Designing an antibody Fv against a BLUF domain protein

The target, a BLUF domain protein from Gammaproteobacteria: MRPKASSTGFNSHMKELIQIIYISSSKELLDEDQLCELSSSFSRNNEEHGITGLLLYKDGSFMQVIEGEKLNIEQLYFNIEKDTRHSGVVQLIKESIAQRQFPEWSMAVKHIPPEKNPEFSDFFVSNNANATLGHMAKTLLKSFKNV

The starting Fv, with its heavy chain (HC) and light chain (LC) each numbered sequentially: VH: EVQLQESGPSLVKPSQTLSLTCSVTGDSIIFSQWSWIRKFPGNKLEYMGYIQFSESTYYHPSLKSRISITRDTSKNQHYLQLSSVTTEDTATYYCANHDGYYWGEGTLVTVSA VL: DIVLTQSPATLSVTPGDSVSLSCRASQSVEGYLHWYQQKSHESPRLLIKYAKMLLSGIPSRFSGSGSGTDFTLSINSVETEDFGMYFCQQTAGRVGTFGGGTKLEIK

Predicted starting complex, target first:
Amino acid sequence: MRPKASSTGFNSHMKELIQIIYISSSKELLDEDQLCELSSSFSRNNEEHGITGLLLYKDGSFMQVIEGEKLNIEQLYFNIEKDTRHSGVVQLIKESIAQRQFPEWSMAVKHIPPEKNPEFSDFFVSNNANATLGHMAKTLLKSFKNV
Amino acid sequence: EVQLQESGPSLVKPSQTLSLTCSVTGDSIIFSQWSWIRKFPGNKLEYMGYIQFSESTYYHPSLKSRISITRDTSKNQHYLQLSSVTTEDTATYYCANHDGYYWGEGTLVTVSA
Amino acid sequence: DIVLTQSPATLSVTPGDSVSLSCRASQSVEGYLHWYQQKSHESPRLLIKYAKMLLSGIPSRFSGSGSGTDFTLSINSVETEDFGMYFCQQTAGRVGTFGGGTKLEIK
Repeated sequence: MRPKASSTGFNSHMKELIQIIYISSSKELLDEDQLCELSSSFSRNNEEHGITGLLLYKDGSFMQVIEGEKLNIEQLYFNIEKDTRHSGVVQLIKESIAQRQFPEWSMAVKHIPPEKNPEFSDFFVSNNANATLGHMAKTLLKSFKNV
Repeated sequence: EVQLQESGPSLVKPSQTLSLTCSVTGDSIIFSQWSWIRKFPGNKLEYMGYIQFSESTYYHPSLKSRISITRDTSKNQHYLQLSSVTTEDTATYYCANHDGYYWGEGTLVTVSA
Repeated sequence: DIVLTQSPATLSVTPGDSVSLSCRASQSVEGYLHWYQQKSHESPRLLIKYAKMLLSGIPSRFSGSGSGTDFTLSINSVETEDFGMYFCQQTAGRVGTFGGGTKLEIK
């Protein structure tokens, strides 16, 4: 049983929580130093704006989940689409969510070595129906929450 | 690039159900929050509602008893059903994504005896 | 319901004039206010999101300002292709509402 919220501050100030999952291609292959710098930059900026999520990178392919308040997420995604360090941005899912599914990360970047996680590579070469792609991407991202 | 296209009847009789289809093509957005908006004579716009990947729906309160938005992701389509129409439902119907970046061309639906 | 009131209803100007269109909300929508243009026989076209964020491909003569309840769309040096309807939309709730529009027409 949840205690009933009696405060008036909860009503019109409740912000819609949004999740976006997207994929893209890096324009250049990234090395460990570049990924480390990317990870540090994302962590600083996303902590300021209450954004959580996870970025996966393998062999020039990105898969990312971002979660946060609607305004902040939509502004971030707008900037992501314009970022010249990658191309071919495809939005797989955009959802209003009741609670964060990746709350522990201000934005971690996970580098997947070429010899690991063939299921990630399989995602990018599969001819699965569109209805399946969103579920596959969520499953992949969730598998990296404990890595 | 993403393109949206409405299809369905242009004339519907009062008390019938209006049914429209939105077909989505392009490869830069697979799933969005897919919405329906209508424009009445006199240039008034009304946001009718939207559906998202999980099939959760959000409707304008005045339409909640008459509206249904559904989707078939395998066809890249989403659908509007508006029951018990009256002449006041005569409007141009647009499909769009909830963010407002992509709109169909619109289809005029006249409700007339 | 959040009501958006746009004024004026019609604005008649000569190309080259600079104009401001008003949108007022019945209660605060914070920054969740967006501007659209709709020309005759066309679909709405998003110009500005979140009061101030000019979209790619929209001419820099368009700008937005405001927060809370009072918002302004400005067009510096109106061009002939700018005539048409302009709508504001709020999305502070999940299902947003539109203003009544301002018709920008040639004098």

Every structure and binding effect described here was computed, and none was measured.

Round 1. LC p.Leu54Met was predicted to be damaging relative to the starting design, which remained the reference. This CDR-L2 leucine had only grazed target Phe78, and the methionine variant could not be placed reliably on the target. Methionine is similarly hydrophobic but more flexible, and so faint a contact does little to explain the result.

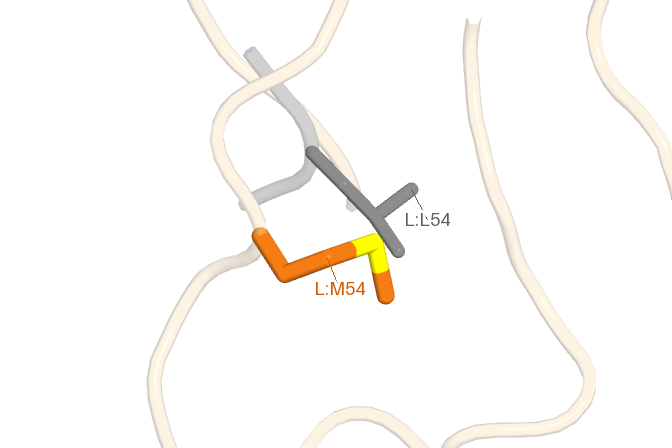
LC p.Leu54Met has no target residue near enough to draw; close-ups show the old side chain in gray, the new one in orange and target residues in blue. These views use one predicted model apiece and draw its polar contacts as dashes; some don't hold up in repeat predictions, and the text doesn't count them.

Round 2. HC p.Ser32Arg with LC p.Tyr50His scored far below the reference, and the pair was dropped. HC Ser32 in CDR-H1 had brushed target Gln91, while LC Tyr50 in CDR-L2 had rested against Leu71 and Glu74 on a target helix. The variant had no dependable binding geometry. A long, charged arginine may have been hard to fit in place of serine, but this round could not separate the two mutations.

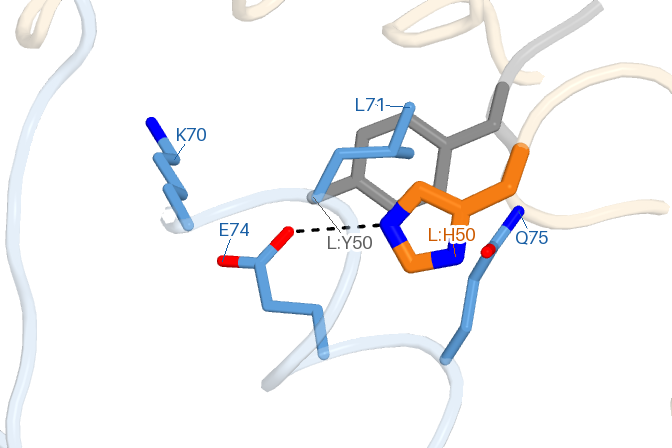
LC p.Tyr50His is shown with target Lys70, Leu71, Glu74 and Gln75.

Round 3. With HC p.Phe31Leu and HC p.Tyr58Val, predicted binding was much weaker, so the reference stood. Phe31 in CDR-H1 had formed a backbone-to-backbone hydrogen bond with target Leu92, and Tyr58 in CDR-H2 had no consistent contact. The variant's placement was uncertain. Leucine can make the same backbone bond, so the two lost rings may have mattered for loop shape instead.

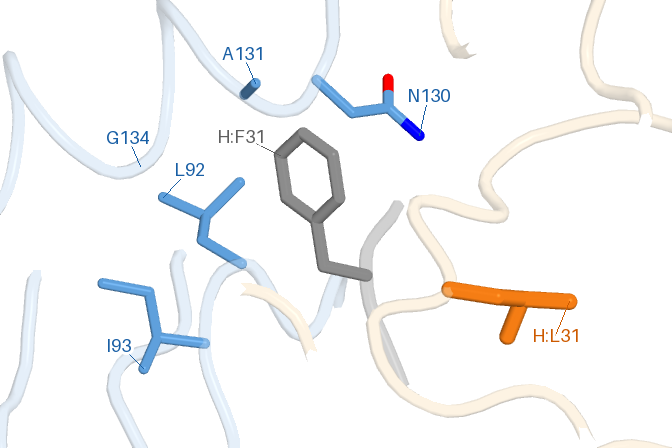
HC p.Phe31Leu is shown with target Leu92, Ile93, Asn130, Ala131 and Gly134.

Round 4. LC p.Tyr32Gln with LC p.Tyr50His was predicted to be advantageous, and this design became the reference. In CDR-L1, Tyr32 had leaned on target Lys70, whereas glutamine lay against Leu71. His50 kept the tyrosine's contacts with target Leu71 and Glu74 and added a hydrogen bond to Glu74, a natural partner for an imidazole donor. Meanwhile HC residues 28 to 30 gave up their packing and backbone bonds with target Gln91, and the backbone of HC Ile29 bonded to Asn130. The bond to Glu74 may have helped, although neither mutation can be credited alone. Since His50 was also present in round 2, HC Arg32 became the likelier cause of that drop.

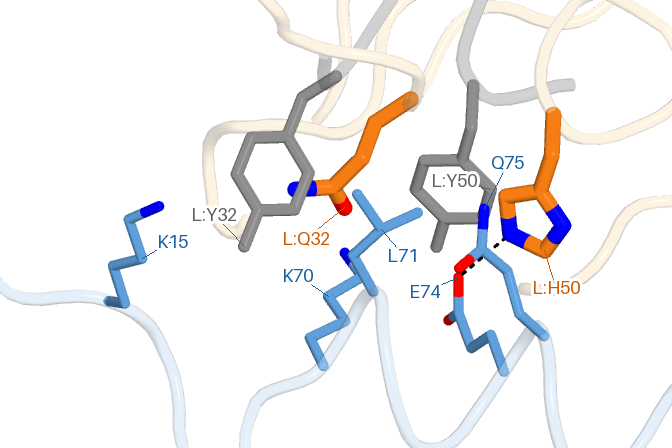
LC p.Tyr50His and LC p.Tyr32Gln are shown with target Lys15, Lys70, Leu71, Glu74 and Gln75.

Round 5. HC p.His98Lys gave a much lower predicted affinity and was discarded. His98 in CDR-H3 had made no lasting contact with the target, yet the lysine variant lacked a trustworthy pose. The contacts do not account for this, though the histidine may have supported the loop that carries HC Asp99 to target Lys94.

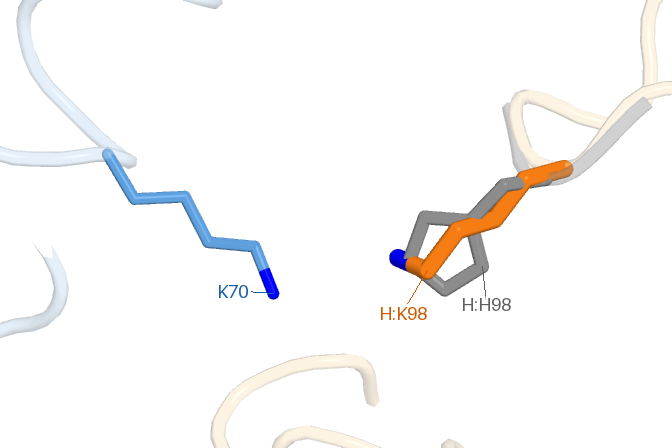
HC p.His98Lys is shown with target Lys70.

Round 6. HC p.Ser32Asn with HC p.Tyr101Trp scored below the reference and was not kept. Ser32 had lightly touched target Leu92 and Lys94, and Tyr101 in CDR-H3 had skimmed Phe78 and Glu81. Neither larger replacement held a contact, and the Fv moved. CDR-H1 picked up packing with target Leu92, Asn130 and Ala131, but HC Ile30 left Leu92, and the backbone bonds from HC Ile29 to Asn130 and HC Phe53 to Glu95 disappeared. The new packing apparently did not make up for those losses, whichever mutation caused them.

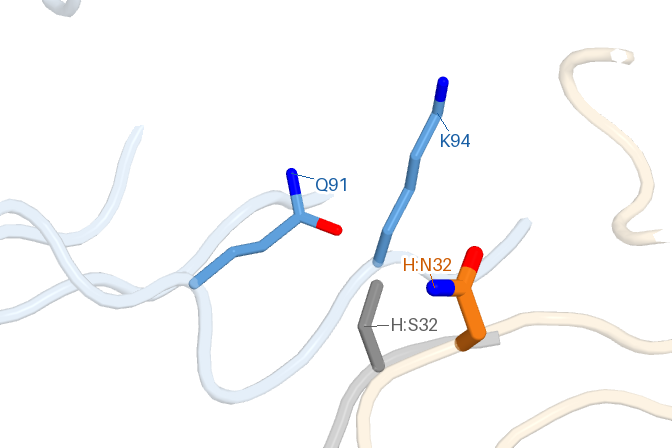
HC p.Ser32Asn is shown with target Gln91 and Lys94.

Round 7. HC p.Gln52Asn was predicted to be severely damaging, leaving the reference unchanged. Gln52 in CDR-H2 had nestled against Glu95 and Ser96 on a target strand, hydrogen bonding to Glu95 and to the backbone of Ser96. With asparagine, no reliable complex emerged. Asparagine offers the same amide on a side chain one methylene shorter, which suggests that these bonds depended on glutamine's reach.

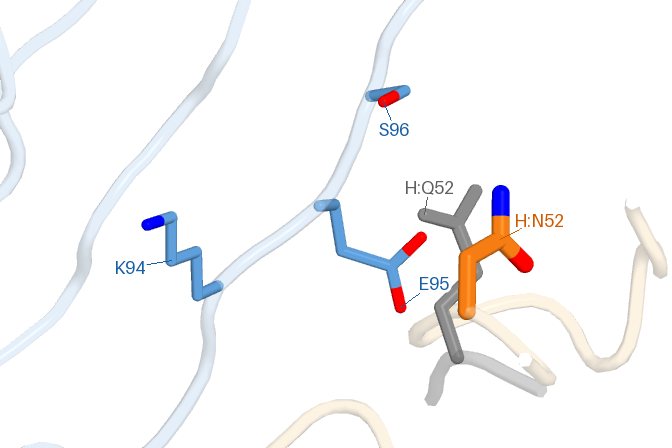
HC p.Gln52Asn is shown with target Lys94, Glu95 and Ser96, with the variant laid onto the earlier design's pose.

Round 8. Predicted affinity was far lower for HC p.His98Leu with LC p.Arg94Ser, and both were set aside. HC His98 still had no regular target partner, but LC Arg94 in CDR-L3 had lain against target Glu16 and formed a salt bridge with it. The variant could not be positioned with any certainty. Short, neutral serine cannot replace that bridge, but changing His98 alone had already been costly, so either mutation could have been responsible.

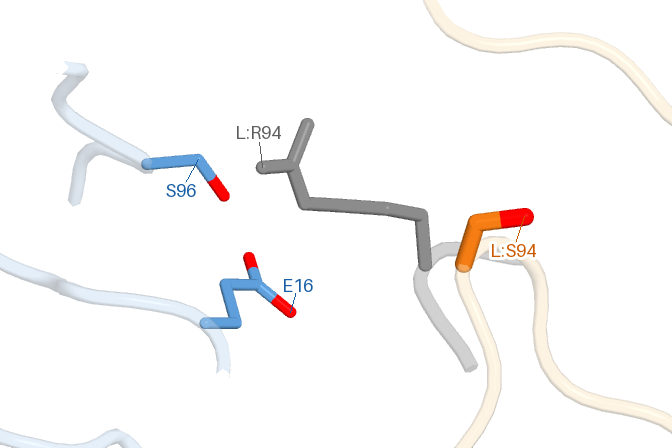
LC p.Arg94Ser is shown with target Glu16 and Ser96, with the variant laid onto the earlier design's pose.

Round 9. HC p.Ile30Glu with LC p.Glu30Asp scored far below the reference, which was retained. HC Ile30 in CDR-H1 had sat against target Val90, Leu92, Asn130 and Leu133, and LC Glu30 in CDR-L1 had formed a salt bridge with target Lys15. The model found no convincing arrangement for the variant. A carboxylate may have been unwelcome beside that largely hydrophobic patch, or the shorter aspartate may have fallen short of Lys15.

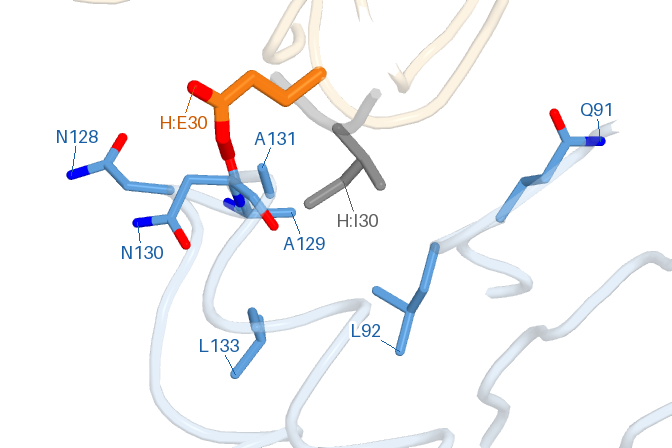
HC p.Ile30Glu is shown with target Gln91, Leu92, Asn130, Ala131 and Leu133.

Round 10. HC p.Ile30Asn made predicted binding stronger and was carried into a new reference. Where isoleucine had pressed against target Val90, Leu92, Asn130 and Leu133, asparagine only brushed Val90, Gln91 and Asn130. The contacts therefore do not explain the gain. A compact, neutral, polar residue may simply have suited the loop better, and the hydrophobic packing here was evidently dispensable in the model.

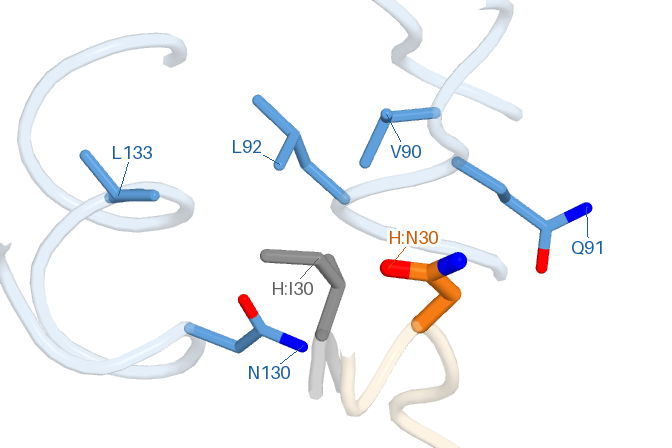
HC p.Ile30Asn is shown with target Val90, Gln91, Leu92, Asn130 and Leu133.

Round 11. HC p.Phe53Gly was predicted to be damaging and was not adopted. The CDR-H2 ring had lodged between Ile93 on a target strand and Ala131, Gly134 and His135 on a target helix. Glycine kept only the backbone hydrogen bond to Glu95. The Fv shifted, and although HC Asn30 now touched target Asn130 and bonded to its backbone, HC Gln52 lost its bond to Glu95. The ring probably both filled this space and steadied its neighbor.

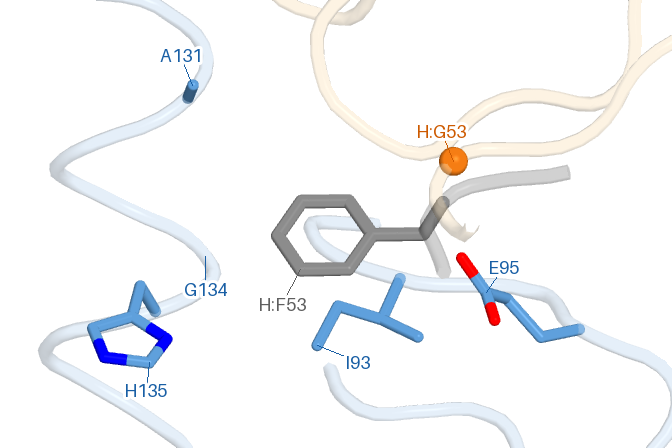
HC p.Phe53Gly is shown with target Ile93, Glu95, Ala131, Gly134 and His135.

Round 12. HC p.Ser28His scored above the reference and replaced it. Ser28 in CDR-H1 had been in marginal contact with target Asn130, and histidine had no persistent partner on the target. No new interaction explains the gain, so any effect on the loop's conformation is conjecture.

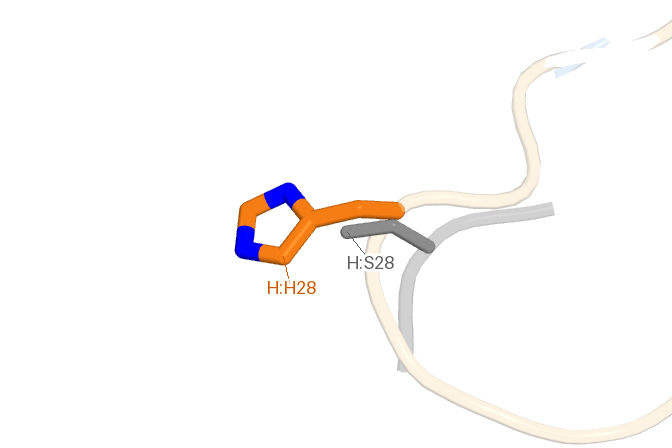
HC p.Ser28His has no target residue near enough to draw.

Round 13. For HC p.Phe53Asn, predicted binding was far weaker, and phenylalanine stayed. Like glycine, asparagine preserved the backbone bond to target Glu95 but none of the ring's contacts with Ile93, Ala131, Gly134 and His135. Again the Fv moved and HC Gln52 lost its hydrogen bond to Glu95. Both replacements suggest that this site needs nonpolar bulk, and a polar amide may suit it even less than an empty space.

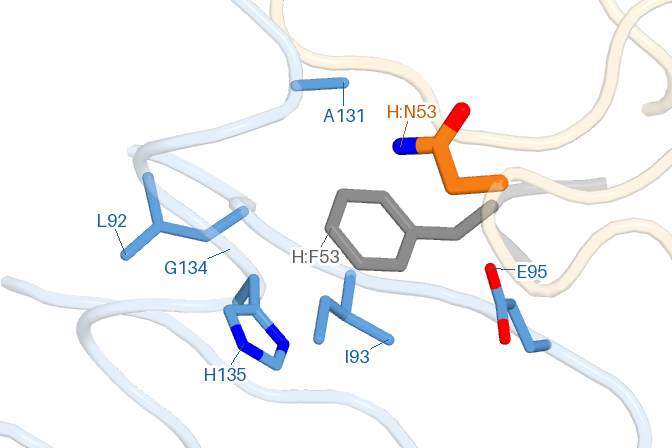
HC p.Phe53Asn is shown with target Leu92, Ile93, Glu95, Ala131, Gly134 and His135.

Round 14. HC p.Phe31Leu lowered predicted affinity, so the reference held. In this background Phe31 just reached target Gln91, while leucine just reached Asn130 in a displaced pose. Such light contacts explain little. The result was consistent with round 3 and with the idea that the ring helps shape CDR-H1.

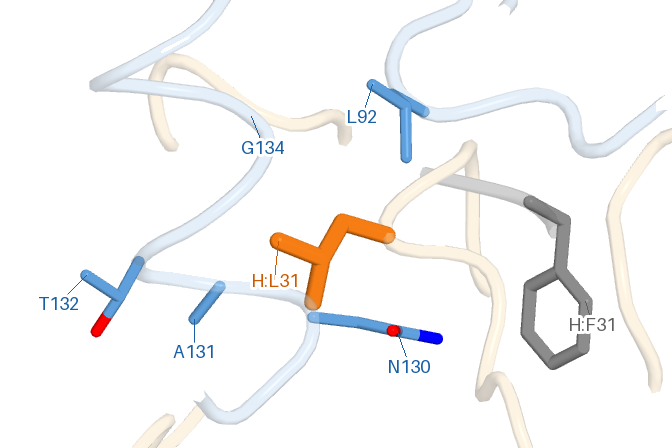
HC p.Phe31Leu is shown with target Leu92, Asn130, Ala131, Thr132 and Gly134, with the old binder laid onto the new pose.

Round 15. HC p.Asn30Tyr scored below the reference and was left out. Asparagine had only skirted target Val90 and Gln91, whereas tyrosine settled against Leu92, Asn130 and Ala131. As with isoleucine, fuller packing at this position went with weaker predicted binding, perhaps because a bulky side chain strained the fit of the surrounding loop.

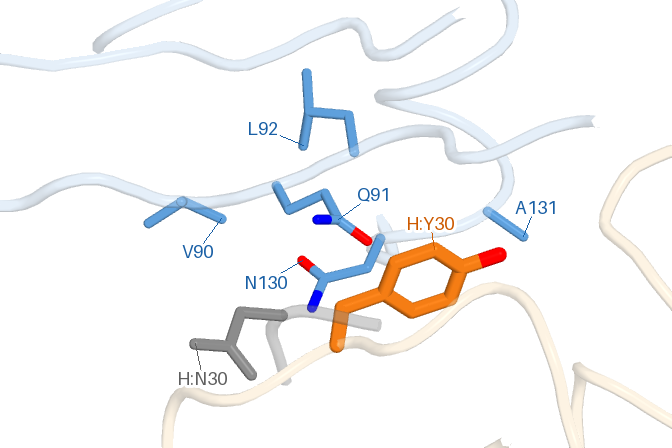
HC p.Asn30Tyr is shown with target Val90, Gln91, Leu92, Asn130 and Ala131.

Round 16. LC p.Gln32Phe was predicted to be strongly damaging, and glutamine was retained. Gln32 had rested on target Leu71, and the phenylalanine variant had no well-defined placement. A hydrophobic ring might seem a good match for leucine, but the charged Lys70 and Glu74 are also nearby. Together with the departure of tyrosine in round 4, this suggests that a flexible polar side chain fits here better than a rigid ring.

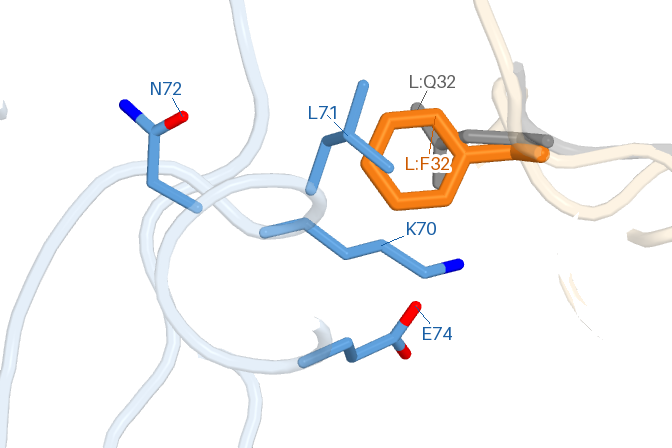
LC p.Gln32Phe is shown with target Lys70, Leu71, Asn72 and Glu74, with the variant laid onto the earlier design's pose.

Round 17. LC p.Met53Phe weakened predicted binding and was not carried forward. Met53 in CDR-L2 had spanned Gln75 and Phe78 on the target helix, while phenylalanine met only Phe78. Methionine's flexible chain probably followed the helix surface in a way the ring could not.

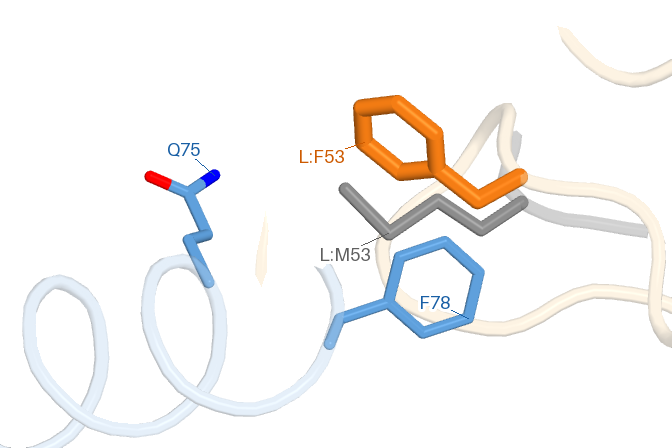
LC p.Met53Phe is shown with target Gln75 and Phe78.

The best design was the reference from round 12, carrying HC p.Ser28His, HC p.Ile30Asn, LC p.Tyr32Gln and LC p.Tyr50His. It scored far above the starting Fv, although its modelled interface was only moderately certain.

The final sequences: VH: EVQLQESGPSLVKPSQTLSLTCSVTGDHINFSQWSWIRKFPGNKLEYMGYIQFSESTYYHPSLKSRISITRDTSKNQHYLQLSSVTTEDTATYYCANHDGYYWGEGTLVTVSA VL: DIVLTQSPATLSVTPGDSVSLSCRASQSVEGQLHWYQQKSHESPRLLIKHAKMLLSGIPSRFSGSGSGTDFTLSINSVETEDFGMYFCQQTAGRVGTFGGGTKLEIK

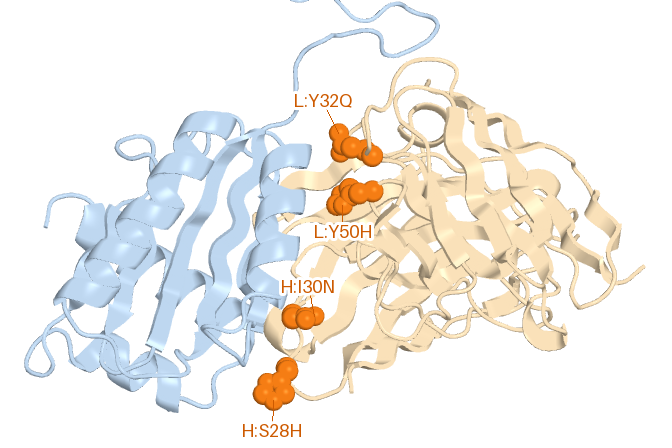
The whole final complex is shown with the target in pale blue, the binder in pale orange and side chains that differ from the start as orange spheres.

The predictions favored a heavy chain anchored on the target strand from Ile93 to Ser96. They preferred a large hydrophobic ring at HC Phe53, between target Ile93 and the helix bearing Gly134 and His135, and an amide with the reach of HC Gln52 for Glu95 and Ser96. In the final model, HC Ser54 also bonded to Glu95, HC Ser32 and Gln33 bonded to the backbone of Lys94, and HC Asp99 formed a salt bridge with Lys94, despite lying near the like charge of target Glu74.

Along the target helix from Lys70 to Phe78, the predictions favored polar LC Gln32 together with the hydrogen bond donor LC His50, plus flexible LC Met53. The salt bridges from LC Glu30 to target Lys15 and LC Arg94 to target Glu16 looked worth keeping, though neither was tested alone. In CDR-H1, small, neutral Asn30 and His28 were preferred for reasons the contacts did not reveal.

The predictions argued against shortening HC Gln52, removing the ring of HC Phe53, putting bulk at HC 30, or placing phenylalanine at LC 32 or LC 53. They also discouraged treating HC Phe31, HC His98 and LC Leu54 as free to change, since replacing each lowered predicted affinity even though these side chains made little or no contact with the target.